Q: What chemical problem does this site pose?

A: The target is a GTP-binding protein from Paraburkholderia, possibly just one domain of it. The site is mostly helical and mixes nonpolar and aromatic side chains with threonines, histidines and glutamates. A binder has to cover the greasy parts without burying polar groups unpaired. All structures and outcomes here are model predictions, untested by experiment.

Q: The target sequence is: MRASSKLLMGGATASRVAHPDIDSFCLTYSQALPMQAFETALTVLLGYHGERIPRVKGIGNFIGESRPVVFHGVQQLLHEPLRLEAWPDDDHTTRLVFIVQGLARSVIEETITHFLREAGVEATASC

The starting binder, a nanobody, is: DVQLQASGGGSVQAGGSLRLSCVASQNIDSFMFMGWYRQVPGSQRERVALIFPGGTNYAGSVEGRFTISRDNAKNSIYLQMNNLKPEDSAVYYCRAFNSSSYWGQGTQVTVSS

Predicted complex (target, then binder):
């Protein structure tokens, strides 16, 4: 099932089990994050949930790094982070966009929170 | 309801090896990750190694010396510990996670100099 095919294929027609729809959402964090814990969380999510998370991308504000760091996850692989020369504006929040299929936002959010907490950081996502 | 049984601890001289095992009471594909943690008295448990469908993750202090692996047919994960040092002495705990954490009983590892 592709991105909501009501957008692509028509209205829902479930008589038993609804097919998963493709959805997108963002997560933002106002606090600087521990980069290694954050990367581990994304790697675990992409590995475990497989095709249920076809894409993630974003820009991160990390403890000990003054430059923004860009992340891309494609096909269960988190690509090597890229550091930009400067923040594009005064908004230094970490921002991620997930494209998911049949996977609740809360699962992703709770997993990230778990790894951050193990690294000693209590941060709650918004957006 | 999930049971994890860790085993394989013991005493060994520095430079030696041990292999820990952890058997789960259910199919381990259902967990987001499994792993090994260790604790010395008076300290918090620390992550040693994780294993998940997409790979593995190691604490820096054990990388290159420890190897985590799994055998889905046996519902088990393992920790091969090589070139052991006295600072590796701890109680080792198996963990499985999927929304909730499940912990095994500890198994003592003692490395003498």
């Amino acid at each position: 099932m592709r991105a909501s095919s009501k957008l692509l294929m028509g209205g829902a027609t479930a008589s038993r089990v609804a097919h998963p729809d493709i959805d997108s959402f963002c997560l933002t964090y106002s606090q600087a994050l521990p980069m290694q814990a954050f990367e581990t969380a994304l790697t675990v999510l992409l590995g475990y949930h497989g095709e249920r998370i076809p894409r993630v991308k974003g820009i991160g504000n990390f403890i000990g790094e003054s430059r923004p760091v860009v992340f891309h996850g494609v096909q269960q692989l988190l690509h090597e982070p890229l550091r930009l020369e400067a923040w594009p504006d005064d908004d230094h929040t970490t921002r991620l966009v997930f494209i998911v299929q049949g996977l609740a936002r809360s699962v992703i959010e709770e997993t990230i929170t778990h790894f951050l907490r193990e690294a000693g950081v209590e941060a709650t996502a918004s957006c | 309801d999930v049971q994890l049984q860790a085993s394989g601890g013991g005493s060994v001289q520095a430079g030696g090896s041990l292999r820990l095992s952890c058997v789960a009471s259910q199919n381990i594909d259902s967990f987001m990750f499994m792993g090994w943690y260790r604790q010395v008295p008076g300290s918090q448990r620390e992550r040693v190694a994780l294993i998940f469908p997409g790979g593995t993750n190691y604490a820096g202090s054990v990388e290159g010396r420890f190897t985590i692996s799994r055998d889905n047919a046996k519902n088990s994960i393992y920790l091969q510990m090589n070139n052991l040092k006295p600072e590796d002495s701890a109680v080792y705990y198996c963990r499985a996670f999927n929304s909730s954490s499940y912990w095994g009983q500890g198994t003592q590892v003692t490395v003498s100099s």

How are they numbered?

A: Sequentially along each chain, not by an antibody scheme. Each candidate carries edits to the binder and is compared with the template, the best design so far.

Q: Take Asp29Trp/Phe52Ile/Ser101Tyr. Asp29 in CDR1 grazes target Tyr48, Phe52 in CDR2 rests on target Thr43 and Val44, and Ser101 in CDR3 brushes target His114. What happens?

A: The candidate is predicted to bind more weakly and has no reliable placement. Losing the ring or adding bulk at the edges could each be responsible.

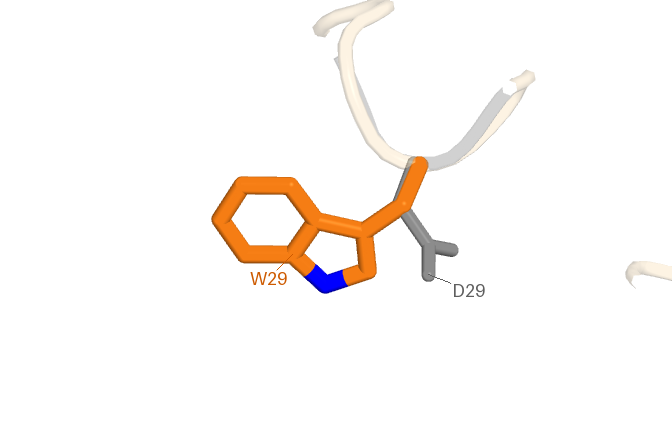
Asp29Trp overlaid on the template's pose, with no target residue near enough to draw; close-ups show old side chains gray, new ones orange and target residues blue. Each close-up shows one of several predicted models, with close polar atoms joined by dashes; the description keeps to bonds found in a majority of the models.

Q: What about Phe31Leu/Met32Ile/Asn57Ser? In CDR1, Phe31 skims target Tyr48 and Met32 nestles against target Val44, Tyr48 and Thr111. Asn57 in CDR2 hydrogen-bonds to target Thr40.

A: The modelled interface deteriorates, and the binder's position becomes uncertain. Both packing and a hydrogen bond are at stake, so no single edit can be blamed.

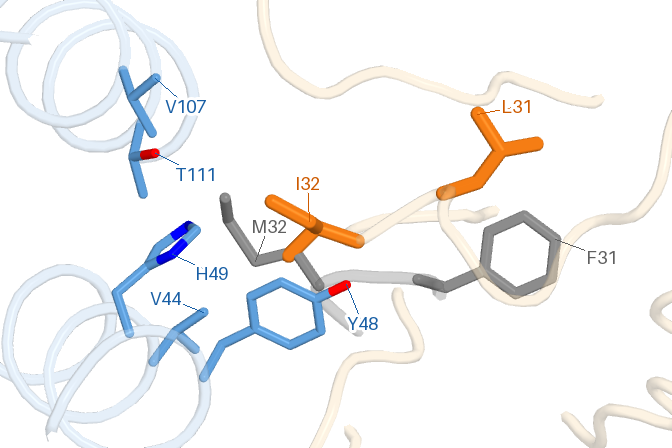
Met32Ile and Phe31Leu, with target Val44, Tyr48, His49, Val107 and Thr111.

Q: Ser30 in CDR1 makes a backbone hydrogen bond to target Tyr48. How does Ser30Met fare?

A: It is computed to be unfavorable, with no dependable pose. Methionine has the same backbone groups, so that contact doesn't explain the result.

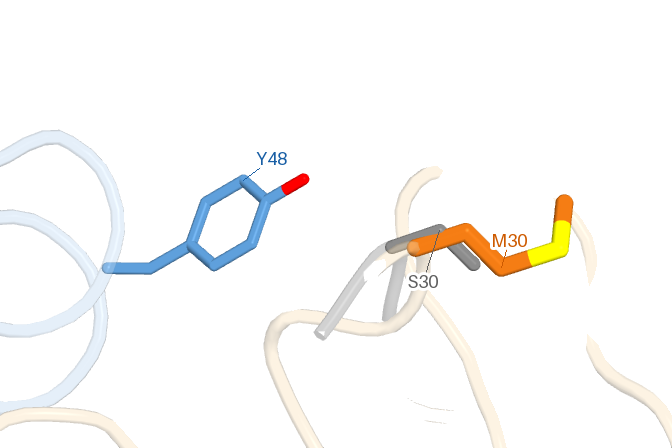
Ser30Met overlaid on the template's pose, with target Tyr48.

Q: And Met32Leu, at the residue lying against target Val44, Tyr48 and Thr111?

A: Weaker binding is predicted, and no convincing arrangement emerges. Leucine is also hydrophobic, so shape probably matters: methionine's unbranched chain can bend where a branched one cannot.

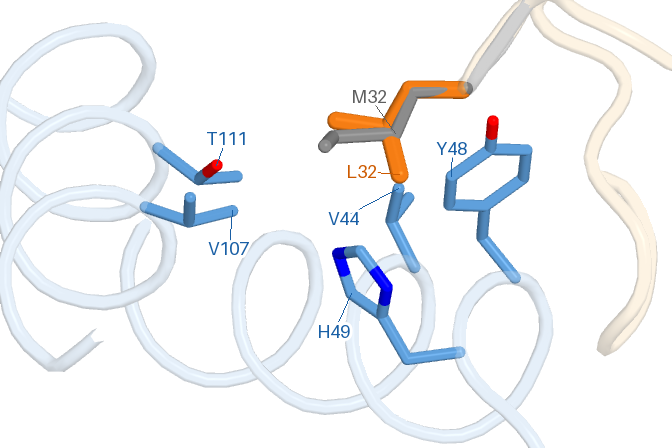
Met32Leu overlaid on the template's pose, with target Val44, Tyr48, His49, Val107 and Thr111.

Q: Phe97 in CDR3 leans on target His114. What does Phe97Leu do?

A: The modelled interface deteriorates, leaving the pose in doubt. Leucine lacks the flat aromatic face that may suit the histidine ring.

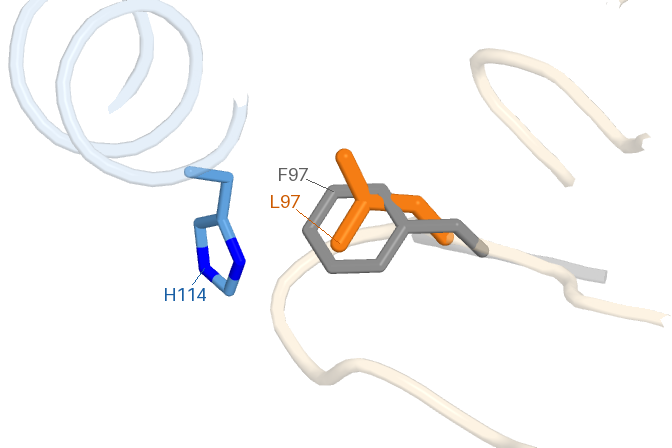
Phe97Leu, with target His114.

Q: And Phe97Ala, at that same contact with target His114?

A: This is computed to be unfavorable too, again without a trustworthy pose. A methyl group presumably covers too little of the histidine. The starting design remains the template.

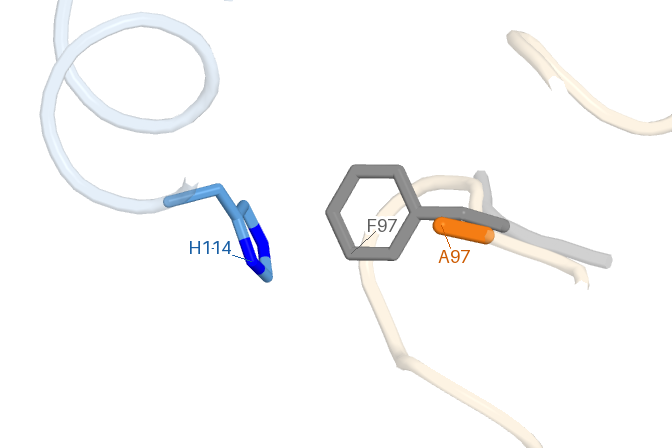
Phe97Ala, with target His114.

Q: Gly54 in CDR2 only just reaches target Gly47. What comes of Gly54Asn?

A: The candidate is predicted to bind much more tightly and becomes the template. Asn54 lightly contacts target Gly47 and Gln76, and the binder shifts. Its Phe33 gains target Val44, Phe52 gains target Tyr48, and Asn57 gains target Thr43. Meanwhile Met32 leaves target Thr111, Leu50 leaves target Phe115, and Tyr37 loses its hydrogen bond to target Glu118. Asparagine's own contacts are slight, so the benefit may come from the repositioning.

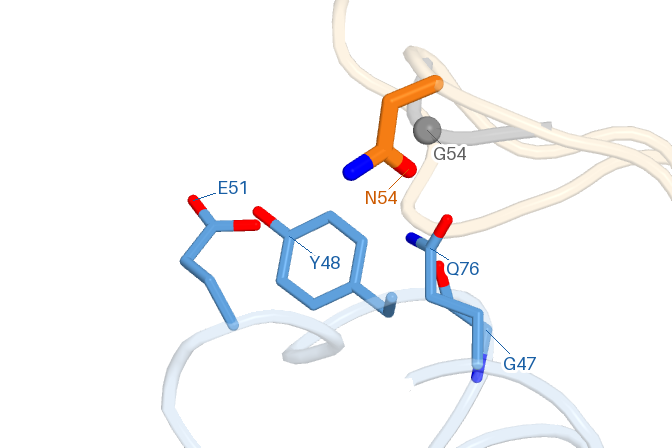
Gly54Asn, with the old binder overlaid on the new pose and target Gly47, Tyr48, Glu51 and Gln76.

Q: Consider Ser30Lys/Arg95Lys/Phe97Tyr. Ser30 now has no lasting contact, Arg95 in CDR3 forms a salt bridge with target Glu118, and Phe97 touches target His114 and Phe115.

A: The modelled interface improves, and all three edits enter the template. Lys30 makes a backbone hydrogen bond to target Tyr48. Lys95 keeps the salt bridge and hydrogen-bonds to target His114, on which Tyr97 rests.

The pose shifts again: binder Met32 regains target Thr111, and framework Tyr37 lies against target Glu118 and hydrogen-bonds to it. Binder Phe52 releases target Tyr48, Asn57 releases target Thr43, and Ser101 loses a hydrogen bond to target Glu118. Better pairing around the histidine and glutamate may help, but the credit cannot be divided.

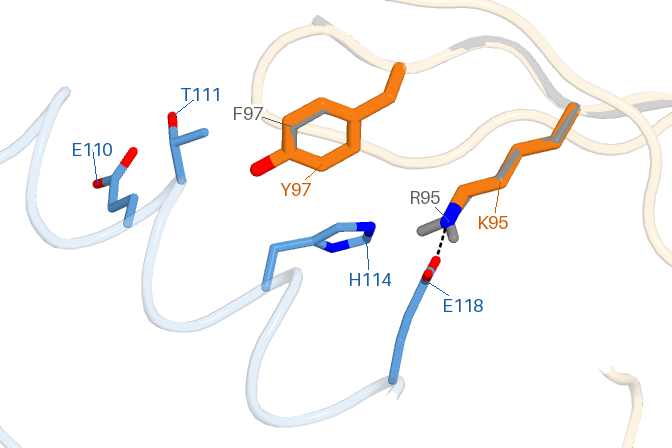
Arg95Lys and Phe97Tyr, with the old binder overlaid on the new pose and target Glu110, Thr111, His114 and Glu118.

Q: With Tyr97 sitting on target His114, what follows from Tyr97Pro?

A: Much weaker binding is predicted. The binder adopts a different pose, with Pro97 against target Leu8. Proline removes the aromatic ring and constrains the backbone, either of which could unseat CDR3.

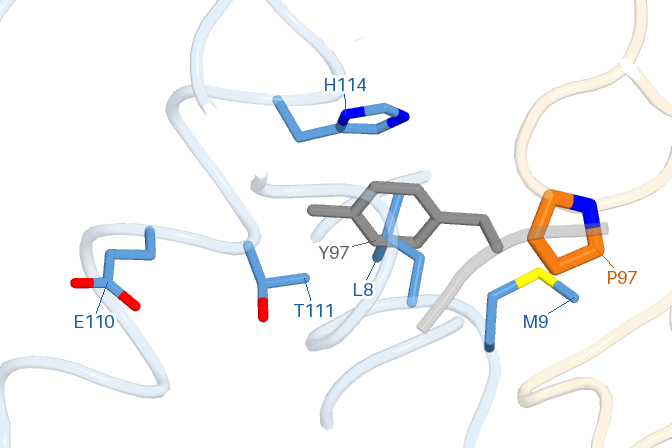
Tyr97Pro, with target Leu8, Met9, Glu110, Thr111 and His114.

Q: How about Phe52His/Asn57Arg/Asn98Asp? Phe52 covers target Thr43 and Val44, Asn57 grazes target Thr40, and Asn98 in CDR3 hydrogen-bonds to target Tyr48.

A: Together they are computed to be strongly unfavorable. His52 retains only target Val44, and Asp98 has no stable partner. Arg57 meets target Thr40 and hydrogen-bonds to target Thr43, while binder Met32 gains target His49 and binder Arg47 gains target Phe115. These additions may not repay the lost nonpolar cover and hydrogen bond, though the causes are entangled.

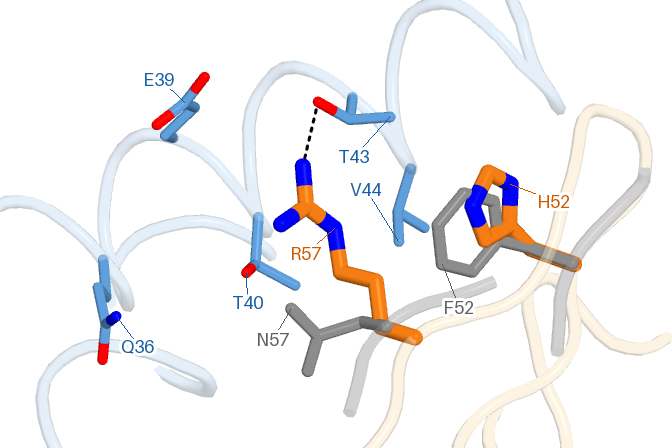
Phe52His and Asn57Arg, with target Gln36, Glu39, Thr40, Thr43 and Val44.

Q: Pro53 in CDR2 lies against target Gly47 and Tyr48. What is the effect of Pro53His?

A: Predicted binding is about the same, and the template keeps proline. His53 contacts target Tyr48 alone, suggesting that either ring can serve against the tyrosine.

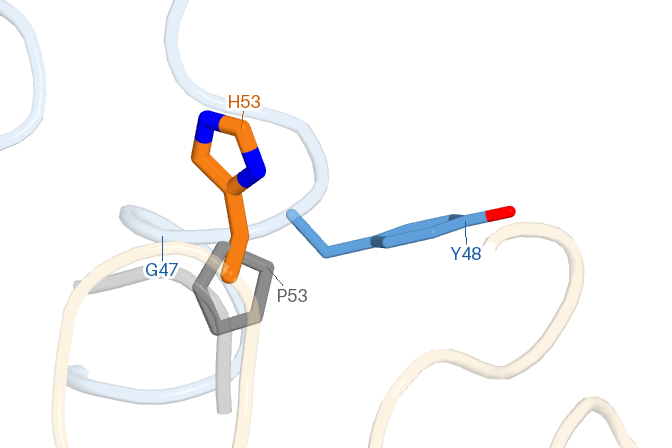
Pro53His, with target Gly47 and Tyr48.

Q: And Asn57Thr, where the asparagine makes only glancing contact with target Thr40?

A: This candidate is predicted to bind more tightly and becomes the template. Thr57 brushes target Thr40 and Thr43, and the binder's framework Arg47 settles against target Phe115. A compact side chain may help that neighboring surface close up, though its own light contacts explain little.

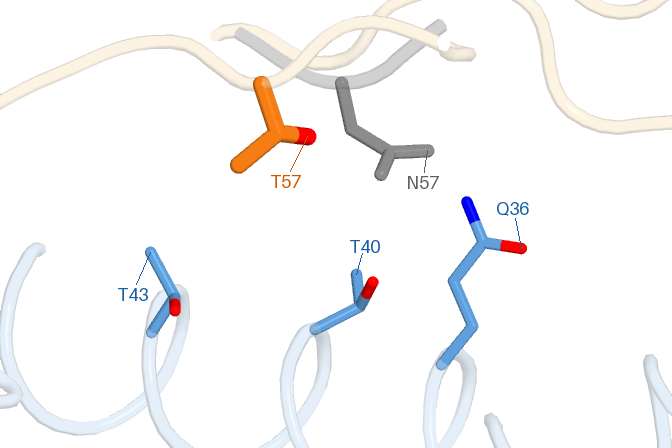
Asn57Thr, with target Gln36, Thr40 and Thr43.

Q: What of Met32Leu/Leu50Trp/Asn54Thr? Met32 contacts target Val44, Tyr48 and Thr111, and Leu50 in CDR2 touches target Phe115. Asn54 lies against target Gly47, bonds to it backbone to backbone, and hydrogen-bonds to target Gln76.

A: The modelled interface deteriorates sharply, with no credible pose. Met32Leu was already unfavorable alone, and tryptophan may crowd target Phe115, but the individual contributions are unknown.

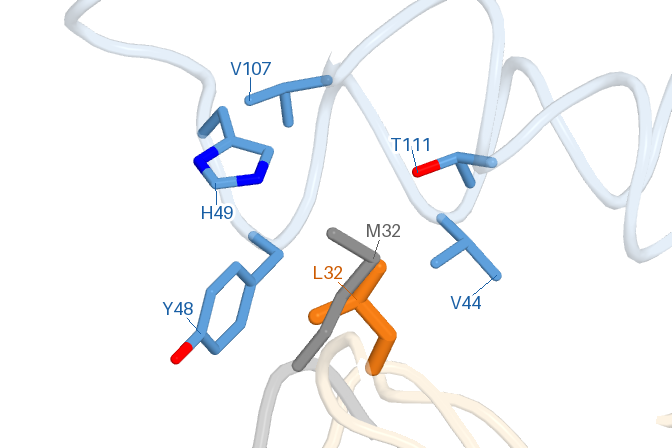
Met32Leu, with target Val44, Tyr48, His49, Val107 and Thr111.

Q: Take Asn54Gly/Tyr97Phe/Asn98Pro. Asn54 bonds to target Gly47 and Gln76, Tyr97 rests on target His114, and Asn98 now has no persistent contact.

A: The candidate is predicted to bind far more weakly and cannot be placed reliably. Two edits restore starting residues, while proline could distort CDR3. That is only a suspicion, since it is not tested alone.

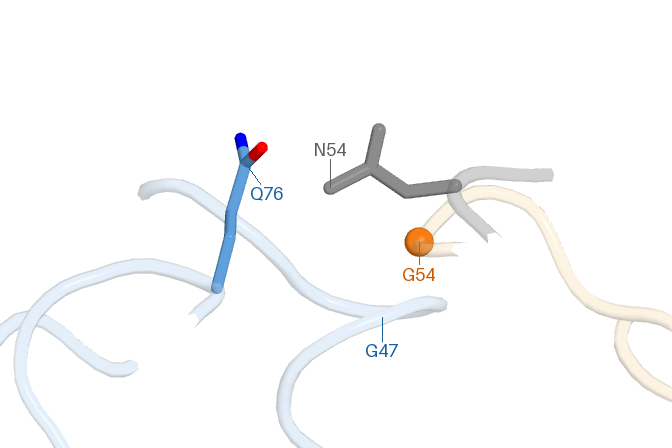
Asn54Gly overlaid on the template's pose, with target Gly47 and Gln76.

Q: What does Met32Ile do by itself, given methionine's contacts with target Val44, Tyr48 and Thr111?

A: It is computed to be unfavorable. Ile32 reaches only target Tyr48. Binder Phe33 gains target His114 and Ser99 hydrogen-bonds to target Glu110, but binder Arg47 no longer lies against target Thr40. As with leucine, a shorter, branched chain seems unable to span the patch.

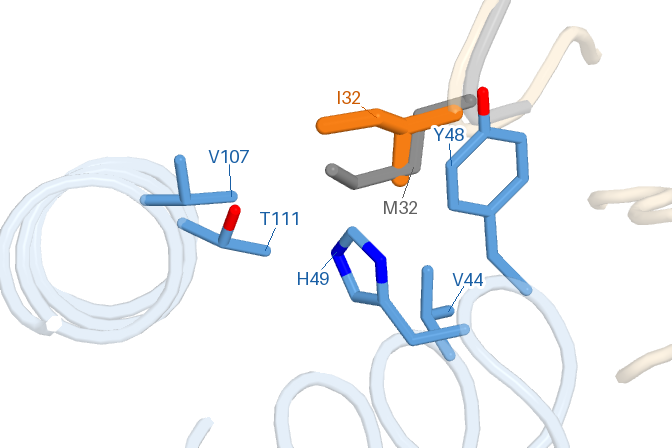
Met32Ile, with target Val44, Tyr48, His49, Val107 and Thr111.

Q: And Tyr97Leu, replacing the ring on target His114?

A: The modelled interface deteriorates greatly. Leu97 touches target His114 and Phe115, but the pose shifts. Binder Met32 trades target Thr111 for Met9, and Tyr37 loses its hold on target Glu118. Binder Arg47 gains target Thr43 and Phe52 gains target Tyr48, apparently without compensating. An aromatic ring at 97 seems to help keep the binder seated.

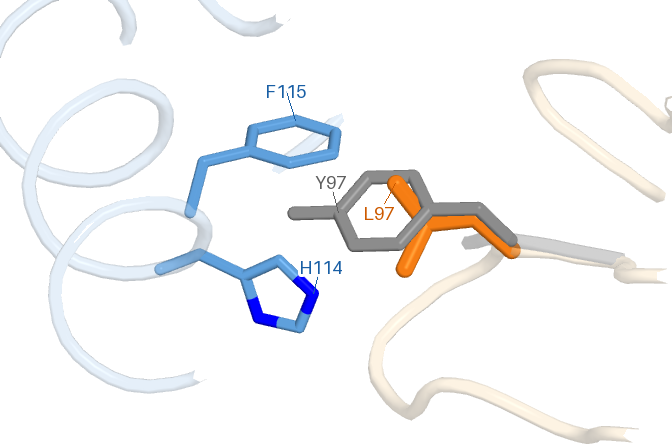
Tyr97Leu, with the old binder overlaid on the new pose and target His114 and Phe115.

Q: Ser101 just brushes target His114. How does Ser101Ile fare?

A: It is computed to be highly unfavorable, and the pose is unresolved. So faint a contact doesn't explain this, although a bulkier side chain might disturb CDR3.

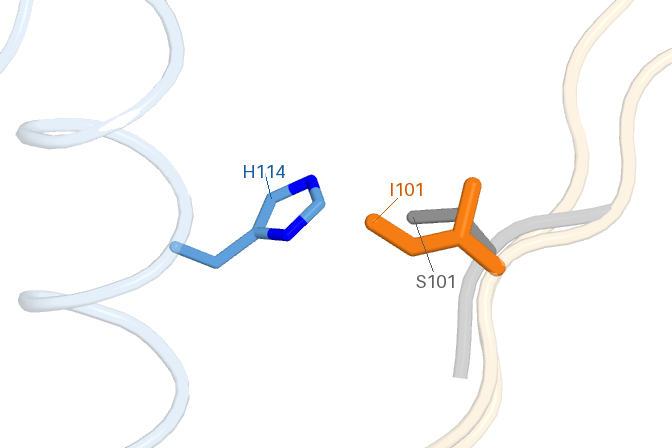
Ser101Ile overlaid on the template's pose, with target His114.

Q: What about Asn54Gly alone, at the residue bonded to target Gly47 and Gln76?

A: Predicted binding is essentially unchanged, and Asn54 stays. Gly54 loses target Gln76 but keeps the backbone bond to target Gly47. Despite the earlier large gain, the asparagine side chain looks dispensable here, perhaps because later edits support the pose. This also points to the CDR3 edits as the trouble in Asn54Gly/Tyr97Phe/Asn98Pro.

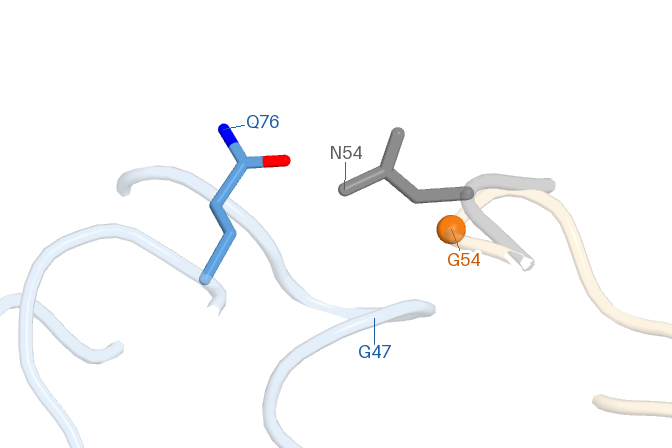
Asn54Gly, with target Gly47 and Gln76.

Q: Phe31 only skims target Tyr48. What happens with Phe31Asn?

A: Much weaker binding is predicted. Asn31 has no lasting target contact. Binder Arg47 loses target Phe115 and its salt bridge to target Glu118, and Asn54 loses its bond to target Gln76. These distant losses suggest that the phenylalanine supports the binder's own loop structure.

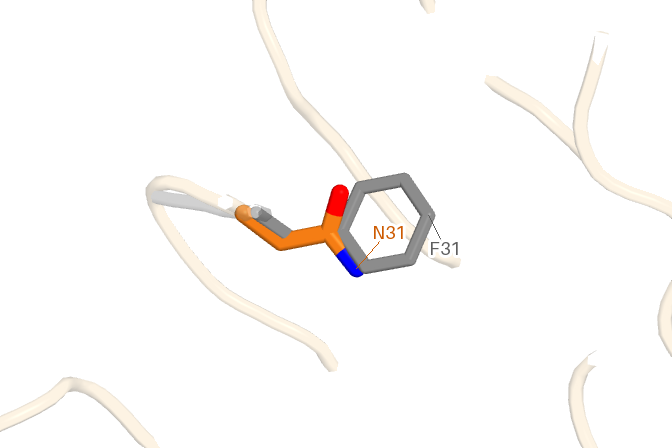
Phe31Asn, with the old binder overlaid on the new pose and no target residue near enough to draw.

Q: Which design is best overall?

A: The one carrying Ser30Lys/Gly54Asn/Asn57Thr/Arg95Lys/Phe97Tyr. It is predicted to bind much more tightly than the start, with a confidently modelled interface. Its sequence is: DVQLQASGGGSVQAGGSLRLSCVASQNIDKFMFMGWYRQVPGSQRERVALIFPNGTTYAGSVEGRFTISRDNAKNSIYLQMNNLKPEDSAVYYCKAYNSSSYWGQGTQVTVSS

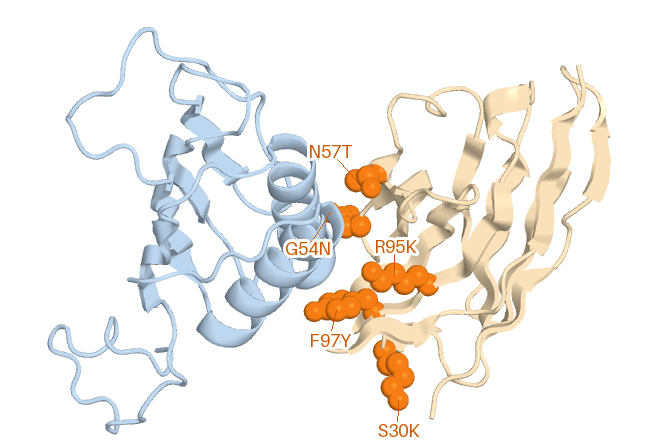
The whole final complex, with the target pale blue, the binder pale orange and side chains that differ from the start as orange spheres.

Q: What does this target want from a binder?

A: The predictions favor nonpolar cover over target Val44, Tyr48 and Phe115, supplied by binder Met32, Phe33, Leu50, Phe52 and Pro53. Position 32 does best with flexible, unbranched methionine, while 53 also accepts histidine. Target His114 appears to want an aromatic ring at binder position 97.

Polar partners complete the modelled site. Binder Lys95 and Arg47 form salt bridges with target Glu118, and Tyr37 hydrogen-bonds to it. Lys95 also bonds to target His114, and Arg47 to target Thr40. Position 54 offers its backbone to target Gly47, with asparagine or glycine serving in this final setting, and compact threonine suits 57.

The predictions argue against branched residues at 32, nonaromatic ones at 97, bulk at 101 and replacing Phe31 with asparagine. Those last two positions hardly touch the target, so a faint contact is no assurance that a residue is free to change.